# Reading a minibinder interface on a gamma-glutamylcyclotransferase family protein

The surface this binder covers is built from loops, parts of helices and a little strand, and it mixes aromatic and aliphatic side chains with polar and charged ones. It belongs to our target, a gamma-glutamylcyclotransferase family protein from Syntrophomonadaceae. Every structure and outcome here is computed rather than measured.

The target sequence: MIRVFVYGTLMRGGHYHQQFLTGHKFLGNGVISGYALYGLGSYPGVVPEKGEQVRGEVYGIDWKTLHKIDILEDNGSLYNRKRVRVVMADGRTTRAYVYVWNGPVRLEDRVAYEDQPWSG

The starting minibinder, 91 residues long: MSLKEKAEKLLKKVKTLDKNDDLFIYVKLVKLSIWIILQSEELSEEARKKAEEGMKKIEKIEKLVNEGKIEEAKKEIEELIEEVDELLKMV

Here is the predicted structure of the unmutated complex.
């Protein structure tokens, strides 16, 4: 079972959730540290930023679904898939993939932790 | 890699996607390409206006995809990709 941490359009209620994650196991809410959340117009992205945190959801998926998400996120260009530690809502720590934005951000588009999860 | 080069690389990838199964992916990639262009500090007012018009067009295309009008959306997005290619020559 592959774990993915999602923080935007792949979350429940998000635009791409049904197409990519329906039928896969929801493992719970979680938080990653050392990343900040930014708006990119219609889509979100996370970038490394010391002292910041990002709220999201963790799903158990298969390799086929991971490959489809790699295509959605343009892995290796727009986003880079990384492994991260996720602190789950129950306090457990797990490892999951996250898609890290590899383009520009605007400081004014940072989404404060208190305003997360990302709402579109 | 410059913002222009990132946008150019992204548009080349859009041309290789299977449009029948992946139109939502096309919409995302085109919107992010235009958004990246709009972040350029050296963008002329003419280029900015064209990029903003492109954003409006892709939002219309997104609506077509959501309504299940797939063949119409494919035609519109191919035309928009050509317009974005021309826009990149201005950047």
């Amino acid at each position: 079972m592959i774990r993915v941490f999602v923080y935007g359009t792949l979350m429940r209620g998000g635009h791409y959730h049904q197409q990519f994650l329906t039928g896969h196991k929801f493992l719970g809410n979680g938080v990653i540290s050392g990343y900040a959340l930014y708006g990119l117009g219609s889509y979100p992205g996370v970038v490394p930023e010391k002292g910041e945190q990002v709220r999201g959801e963790v799903y158990g998926i298969d390799w086929k679904t991971l490959h489809k998400i790699d295509i959605l996120e343009d892995n290796g260009s727009l986003y880079n898939r990384k492994r991260v530690r996720v602190v789950m809502a129950d306090g457990r720590t797990t490892r999951a993939y996250v898609y890290v934005w590899n383009g520009p951000v605007r400081l004014e588009d940072r989404v404060a932790y208190e305003d997360q999860p990302w709402s579109g | 890699m410059s913002l222009k080069e990132k946008a150019e690389k992204l548009l080349k990838k859009v041309k290789t996607l299977d449009k029948n199964d992946d139109l939502f992916i096309y919409v995302k990639l085109v919107k992010l390409s235009i958004w990246i262009i709009l972040q350029s500090e050296e963008l002329s007012e003419e280029a900015r206006k064209k990029a903003e018009e492109g954003m409006k067009k892709i939002e219309k295309i997104e609506k077509l995809v959501n309504e299940g009008k797939i063949e119409e959306a494919k035609k519109e997005i191919e035309e928009l990709i050509e317009e974005v290619d021309e826009l990149l020559k201005m950047v």

The binder's second helix lies across the site. Near its beginning, F24 and I25 meet target H15, Y16 and L72, while binder K28 pairs with target E73. Further along, binder K31, L32, W35, I36 and Q39 span a patch that includes target L40, S42, Y43, L78, W101 and P104. The binder's first helix adds contacts through L3, K6, L10 and K13.

Each trial makes one or more swaps in the best binder so far, which we call the incumbent, and is judged against it.

## The middle of the second helix

Consider the W35D variant: does predicted binding drop? Yes, it drops sharply. The tryptophan rests against target L40, W101 and P104. Aspartate keeps L40 and turns to target G41 and S42, hydrogen bonding with the serine, but it leaves W101 and P104. Binder K31 also loses its own bond to that serine. New polar contacts seem a poor exchange for a broad ring over a nonpolar patch.

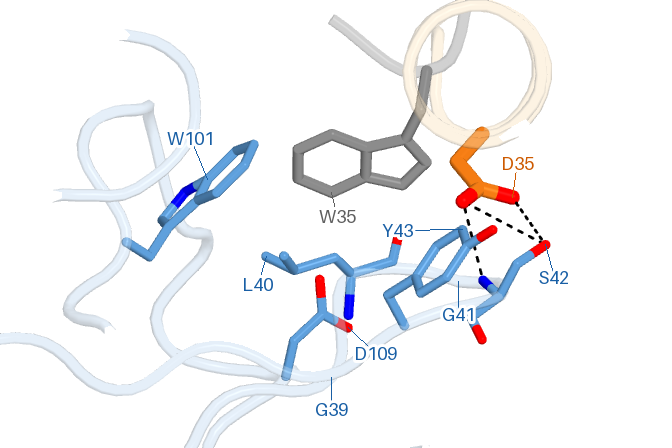
W35D, with the old side chain in gray, the new one in orange, and target residues including L40, S42 and W101 in blue. Dashes in these pictures mark polar contacts in a single prediction; the text goes by what most predictions agree on, which may be fewer bonds.

Is the K31Q variant predicted to be a stronger binder? No, a weaker one. Both side chains lie against target Y43, but lysine hydrogen bonds to target S42, whereas glutamine bonds to the backbone of target L40. The serine may be the more valuable partner.

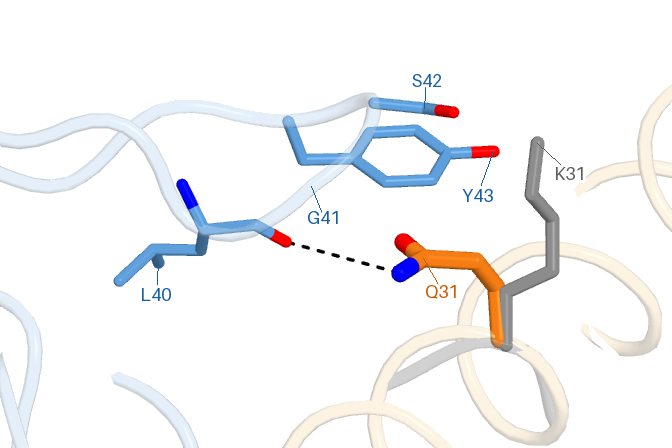
K31Q beside target L40, G41, S42 and Y43.

Would you say L32W hurts or helps modelled binding? It hurts, badly. Leucine nestles among target Y43, L78 and W101, while the tryptophan variant cannot be placed on the target with confidence. The double ring may be too bulky for this space, though we have no reliable contacts to check.

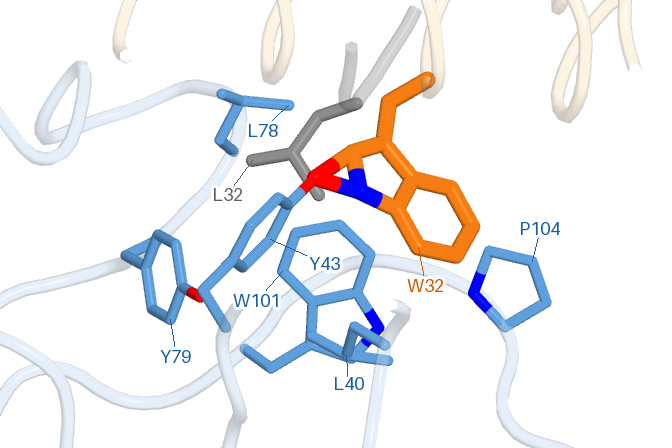
L32W with target L40, Y43, L78, Y79 and W101.

Is the L32P variant expected to bind more poorly than the incumbent? Yes, far more poorly. Again no dependable arrangement emerges. Proline lacks the backbone NH that a helix uses for hydrogen bonding, so it probably distorts the second helix as well as removing the leucine's packing.

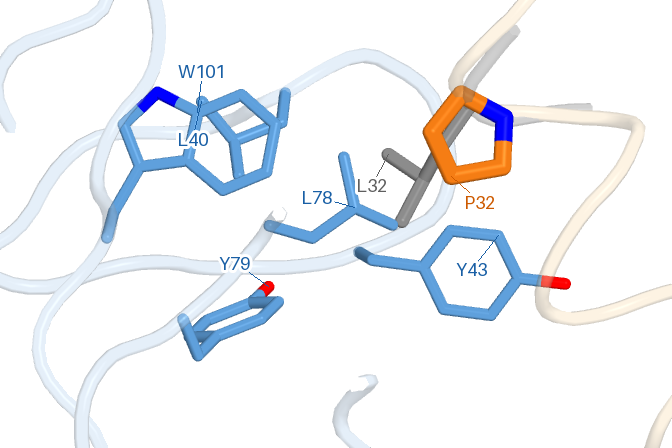
L32P laid onto the earlier design's pose, near target Y43, L78 and W101.

If F24L and K31Y together were the only differences from the incumbent, would predicted binding stay the same? No, it would increase. Binder L24 keeps the phenylalanine's contacts with target H15 and Y16, including the backbone hydrogen bond to Y16. Binder Y31 retains target Y43, spreads over G41 and S42, and bonds to both the backbone and side chain of that serine. Binder I25 also gains target F20. The tyrosine is a tempting explanation, but this trial cannot divide the credit. Both swaps pass into the new incumbent.

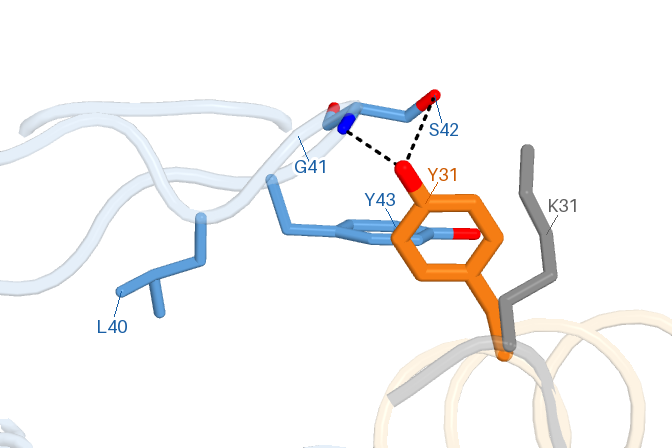
K31Y against target L40, G41, S42 and Y43.

## Around target W101 and the S42 loop

Does Q39Y make a stronger binder in the prediction? No, it makes a weaker one. Glutamine, far along the second helix, touches target P104. Tyrosine leans on target R106 instead, and binder W35 slips off target P104 while gaining G41. Uncovering the proline plausibly accounts for the loss.

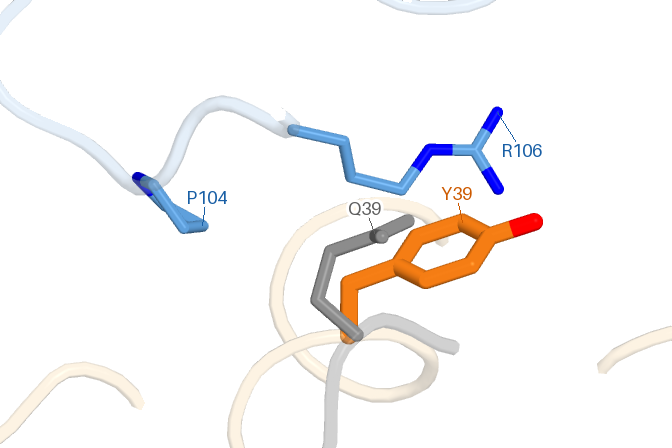
Q39Y near target P104 and R106.

Does L32I help or hurt computed binding? It hurts. Isoleucine still meets target L78 and W101 but misses Y43, and binder I36 loses target W101. Isoleucine is the same size as leucine but branches closer to the backbone, so shape and reach appear to matter here.

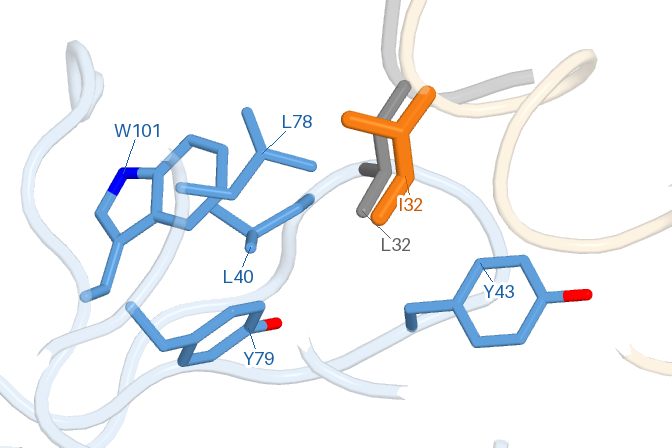
L32I among target Y43, L78, Y79 and W101.

Should we expect the Y31F variant to be a poorer binder than the incumbent? Yes, poorer. Phenylalanine covers target G41, S42 and Y43 as tyrosine does, but the hydrogen bonds to S42 vanish. Only the hydroxyl has been removed, which is good reason to think that its bonding to this loop contributes.

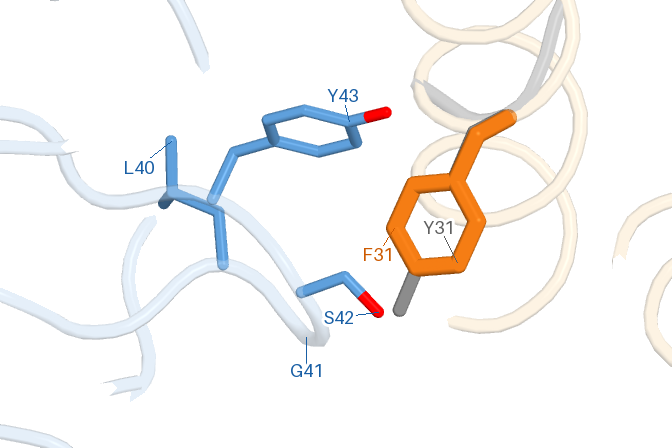
Y31F alongside target G41, S42 and Y43.

With L3E and I36L as the only changes, would modelled binding remain the same? Yes, about the same. On the first helix, glutamate gives up the leucine's contact with target P104. On the second, binder L36 picks up that proline and keeps target W101. Elsewhere, binder D21 gains target Q19, while binder L10 loses target L78 and binder K13 loses its salt bridge to target D74. Gains and losses may cancel, and neither swap is kept.

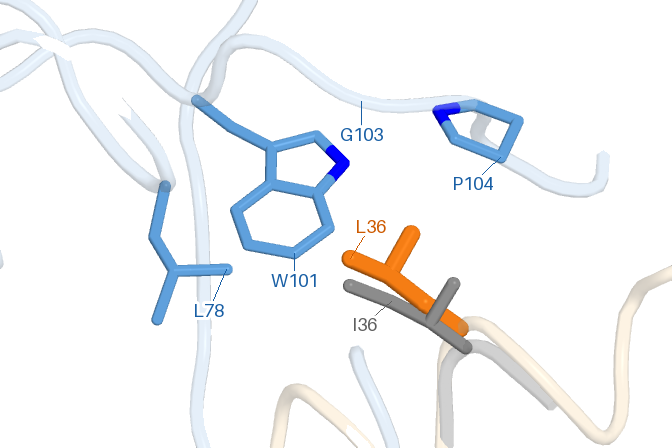
I36L with target L78, W101, G103 and P104.

## Along the second helix, from target E73 to P104

Is the K28E variant a poorer binder than the incumbent in the prediction? Yes, by a wide margin. Lysine lays its hydrocarbon stem along target Y16, Y43 and L72 and ends in a salt bridge with target E73. With glutamate, the binder has no clear placement. The likely reason is that one acid would now face another.

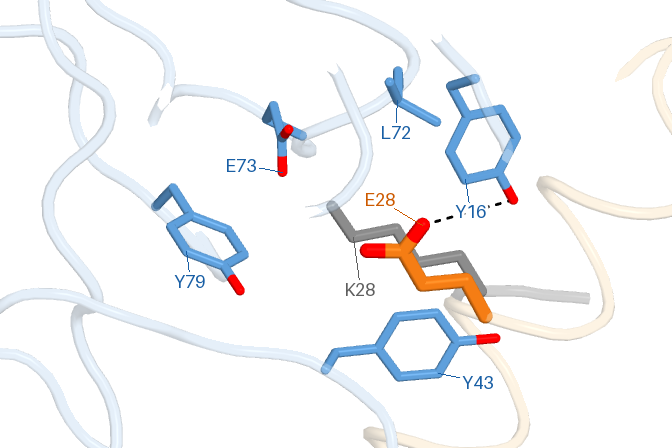
K28E near target Y16, Y43, L72 and E73.

If W35Y were the sole difference, would predicted binding hold? Yes, it would stay roughly level. Tyrosine keeps target L40 and W101 but falls short of P104. In this incumbent, a smaller aromatic ring apparently covers enough of the patch, as aspartate does not. With no gain from the swap, W35 stays.

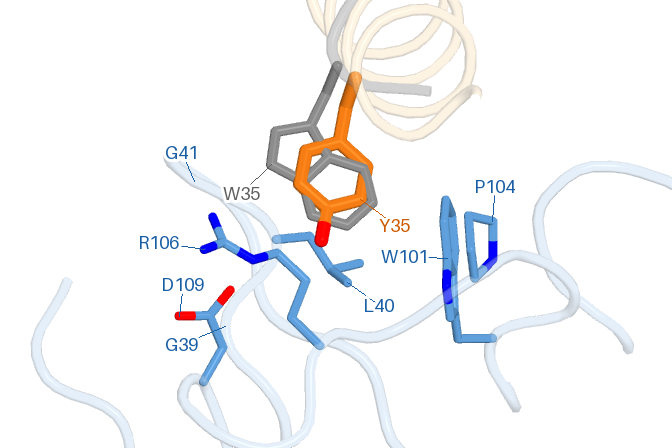
W35Y beside target L40, G41, W101 and P104.

Do Y31T and L32M together compromise expected binding? Yes, they do. Threonine touches only target Y43, giving up the tyrosine's packing on G41 and S42 and its hydrogen bonds. Methionine keeps the leucine's partners, yet binder W35 loses target P104 and binder I36 loses target W101. The lost serine bonds echo Y31F, but either swap could contribute.

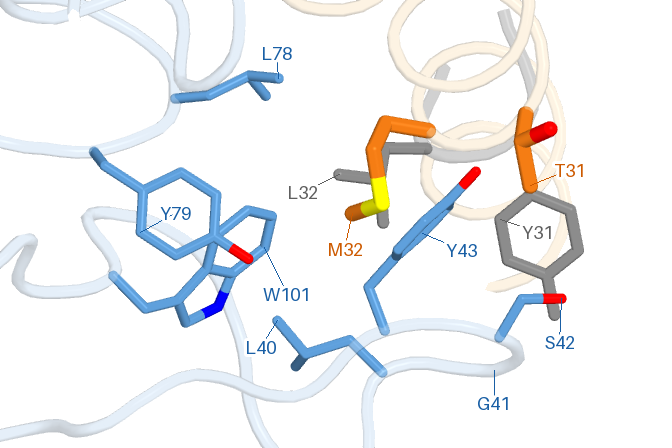
Y31T and L32M with target S42, Y43, L78 and W101.

Now judge Y31F combined with W35Y: does computed binding fall? Yes, it falls. Binder F31 lies along target L40 through Y43 without hydrogen bonding, and binder Y35 trades packing on target P104 for a bond to its backbone. Binder E62 gains a bond to target Y43, but binder L32 and I36 lose target Y43 and W101, respectively. Since Y31F is unfavorable alone, the missing hydroxyl may be explanation enough.

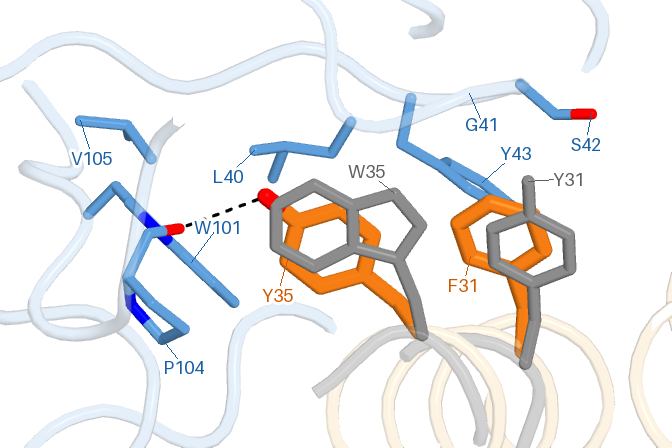
Y31F and W35Y with target L40, S42, Y43, W101 and P104.

Is the variant carrying L10A and K28V predicted to bind more strongly? No, far more weakly. In the incumbent, L10 on the first helix touches target D74 and L78, and binder K28 pairs with target E73. Both replacements are shorter, valine has no charge, and the variant's position on the target is uncertain. Alongside K28E, this suggests a need for the lysine, although L10A may share the blame.

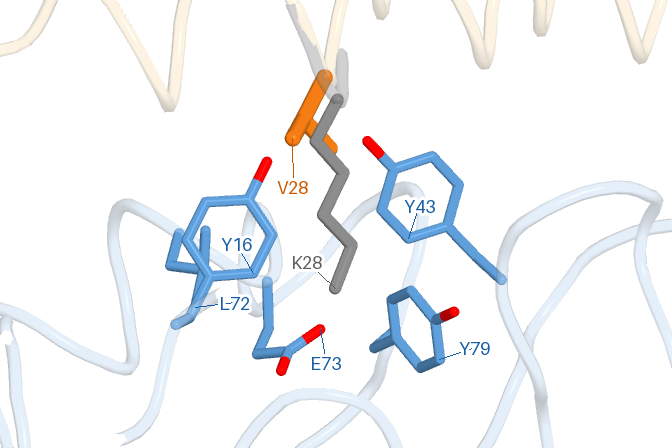
K28V laid onto the earlier design's pose, near target Y16, Y43, L72 and E73.

What about L32F: does it hurt or help predicted binding? It helps. Phenylalanine keeps target Y43, L78 and W101 and also reaches L40. A single flat ring seems to fill this space more fully than leucine, without tryptophan's bulk.

Other contacts shift too. Binder D22 forms a salt bridge with target K68, binder L24 meets target Q19, and binder Y31 bonds to the backbone of target L40 while leaving G41. Binder L3 and K6 let go of the target. L32F joins the incumbent.

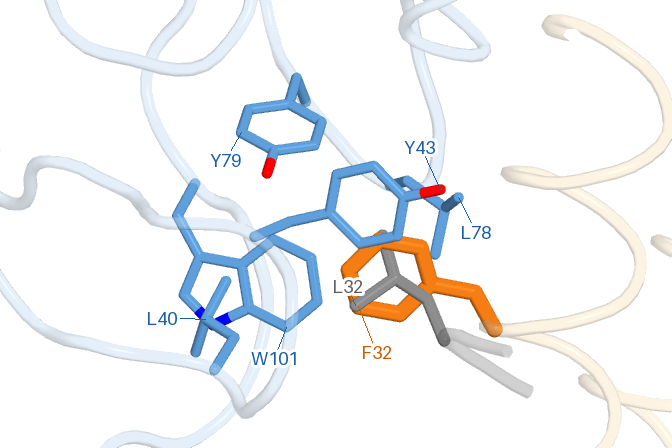
L32F among target L40, Y43, L78, Y79 and W101.

## The flanks of the interface

Is the K6M variant modelled as a poorer binder than the incumbent? Yes, it is. This first-helix lysine now has no stable partner, whereas methionine touches target G103, and binder L3 and Q39 meet target P104. At the opposite end, however, binder D22, L24 and I25 lose target K68, Q19 and F20, respectively. The binder may be tipping toward one edge at the other's expense.

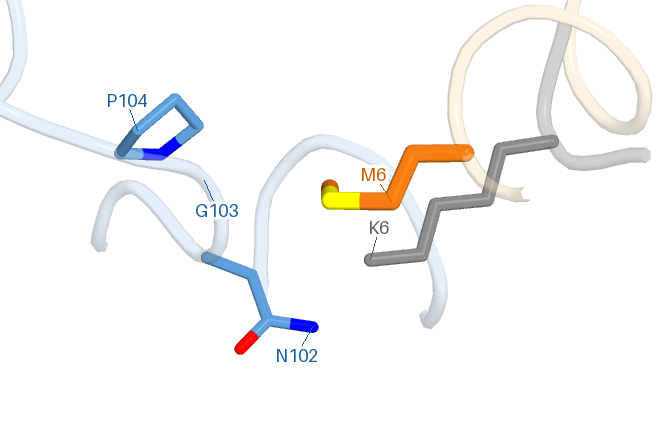
K6M near target N102, G103 and P104.

Suppose L29K is the only change: does expected binding remain the same? No, it decreases. This second-helix leucine only grazes target I71, L72, D74 and L78. Lysine packs against target I71, bonds to its backbone and forms a salt bridge with target D74. Those contacts look attractive and do not explain the result. One possible cost is stripping water from the new charge.

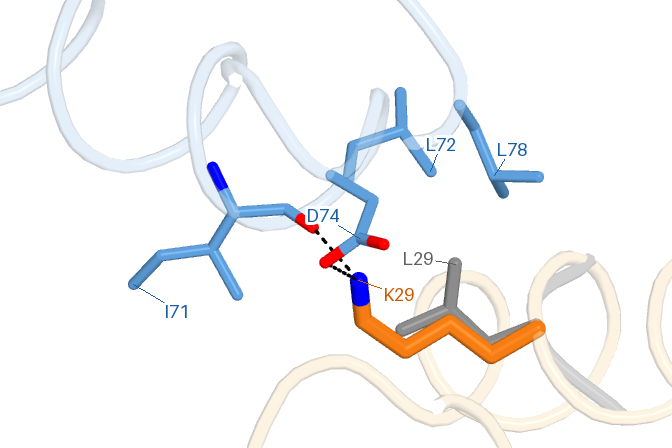
L29K beside target I71, L72, D74 and L78.

Does W35Y, made in the present incumbent, compromise predicted binding? Yes, it does. As before, tyrosine keeps target L40 and W101 and loses P104, so the contacts alone do not explain the different outcome. The incumbent now has phenylalanine at neighboring position 32, which suggests that a swap tolerated in one setting can be costly in another.

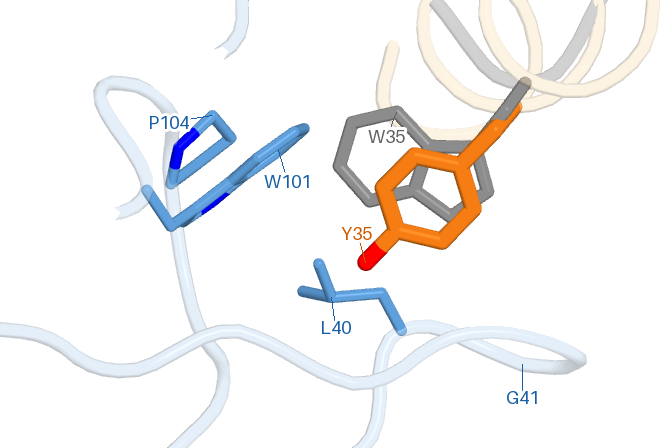
W35Y with target L40, G41, W101 and P104.

Weigh D22E together with V27H: does modelled binding drop? Yes, steeply. In the binder's loop, glutamate keeps the aspartate's charge but loses its salt bridge to target K68. On the second helix, valine only brushes target Y16 and Y43, whereas histidine hydrogen bonds to Y43. Binder L29 and Q39 gain contacts, but binder L24 and I25 lose target Q19 and F20. This end of the interface seems to be unseated, and we cannot tell which swap is responsible.

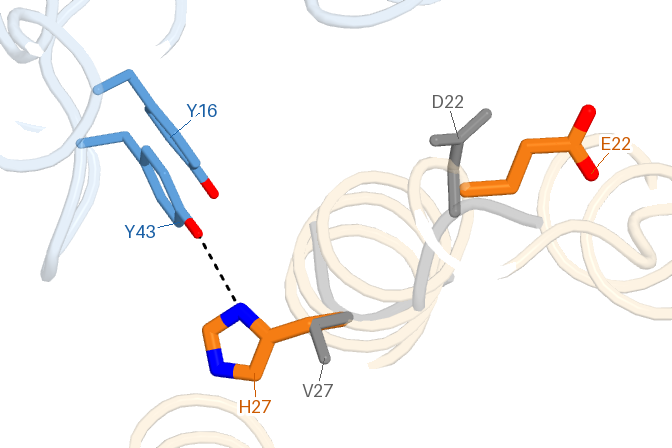
D22E and V27H, with the old binder laid onto the new pose and target Y16 and Y43 drawn.

## The whole interface

The best design overall carries F24L, K31Y and L32F. It is predicted to bind far better than the starting design, and its interface is modelled with confidence.

Its sequence: MSLKEKAEKLLKKVKTLDKNDDLLIYVKLVYFSIWIILQSEELSEEARKKAEEGMKKIEKIEKLVNEGKIEEAKKEIEELIEEVDELLKMV

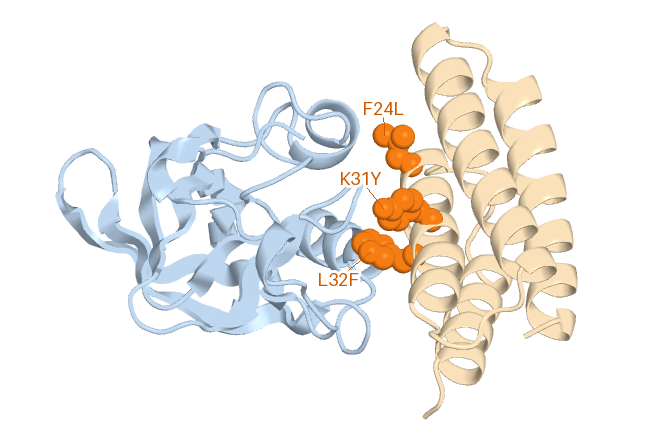
The whole final complex, with the target in pale blue, the binder in pale orange, and the side chains from F24L, K31Y and L32F as orange spheres.

So what does this target want from a binder? The predictions favor an interface carried by positions 28, 31, 32 and 35 of the binder's second helix. At 28 they favor lysine, with a long stem for packing and a positive tip for target E73. At 31 they favor tyrosine, whose ring covers the loop around target S42 while its hydroxyl bonds to it. Position 32 does best with phenylalanine among target L40, Y43, L78 and W101, and position 35 with tryptophan spanning target L40, W101 and P104.

Around that core, the predictions favor keeping binder D22 near target K68, and nonpolar side chains at binder 24 and 25 against target Y16, Q19 and F20. They disfavor acids at binder 28 or 35, loss of the tyrosine hydroxyl at 31, and proline, isoleucine or tryptophan at 32. They also argue against chasing extra contacts on the flanks: K6M, L29K and Q39Y each make a new contact, and each lowers predicted binding.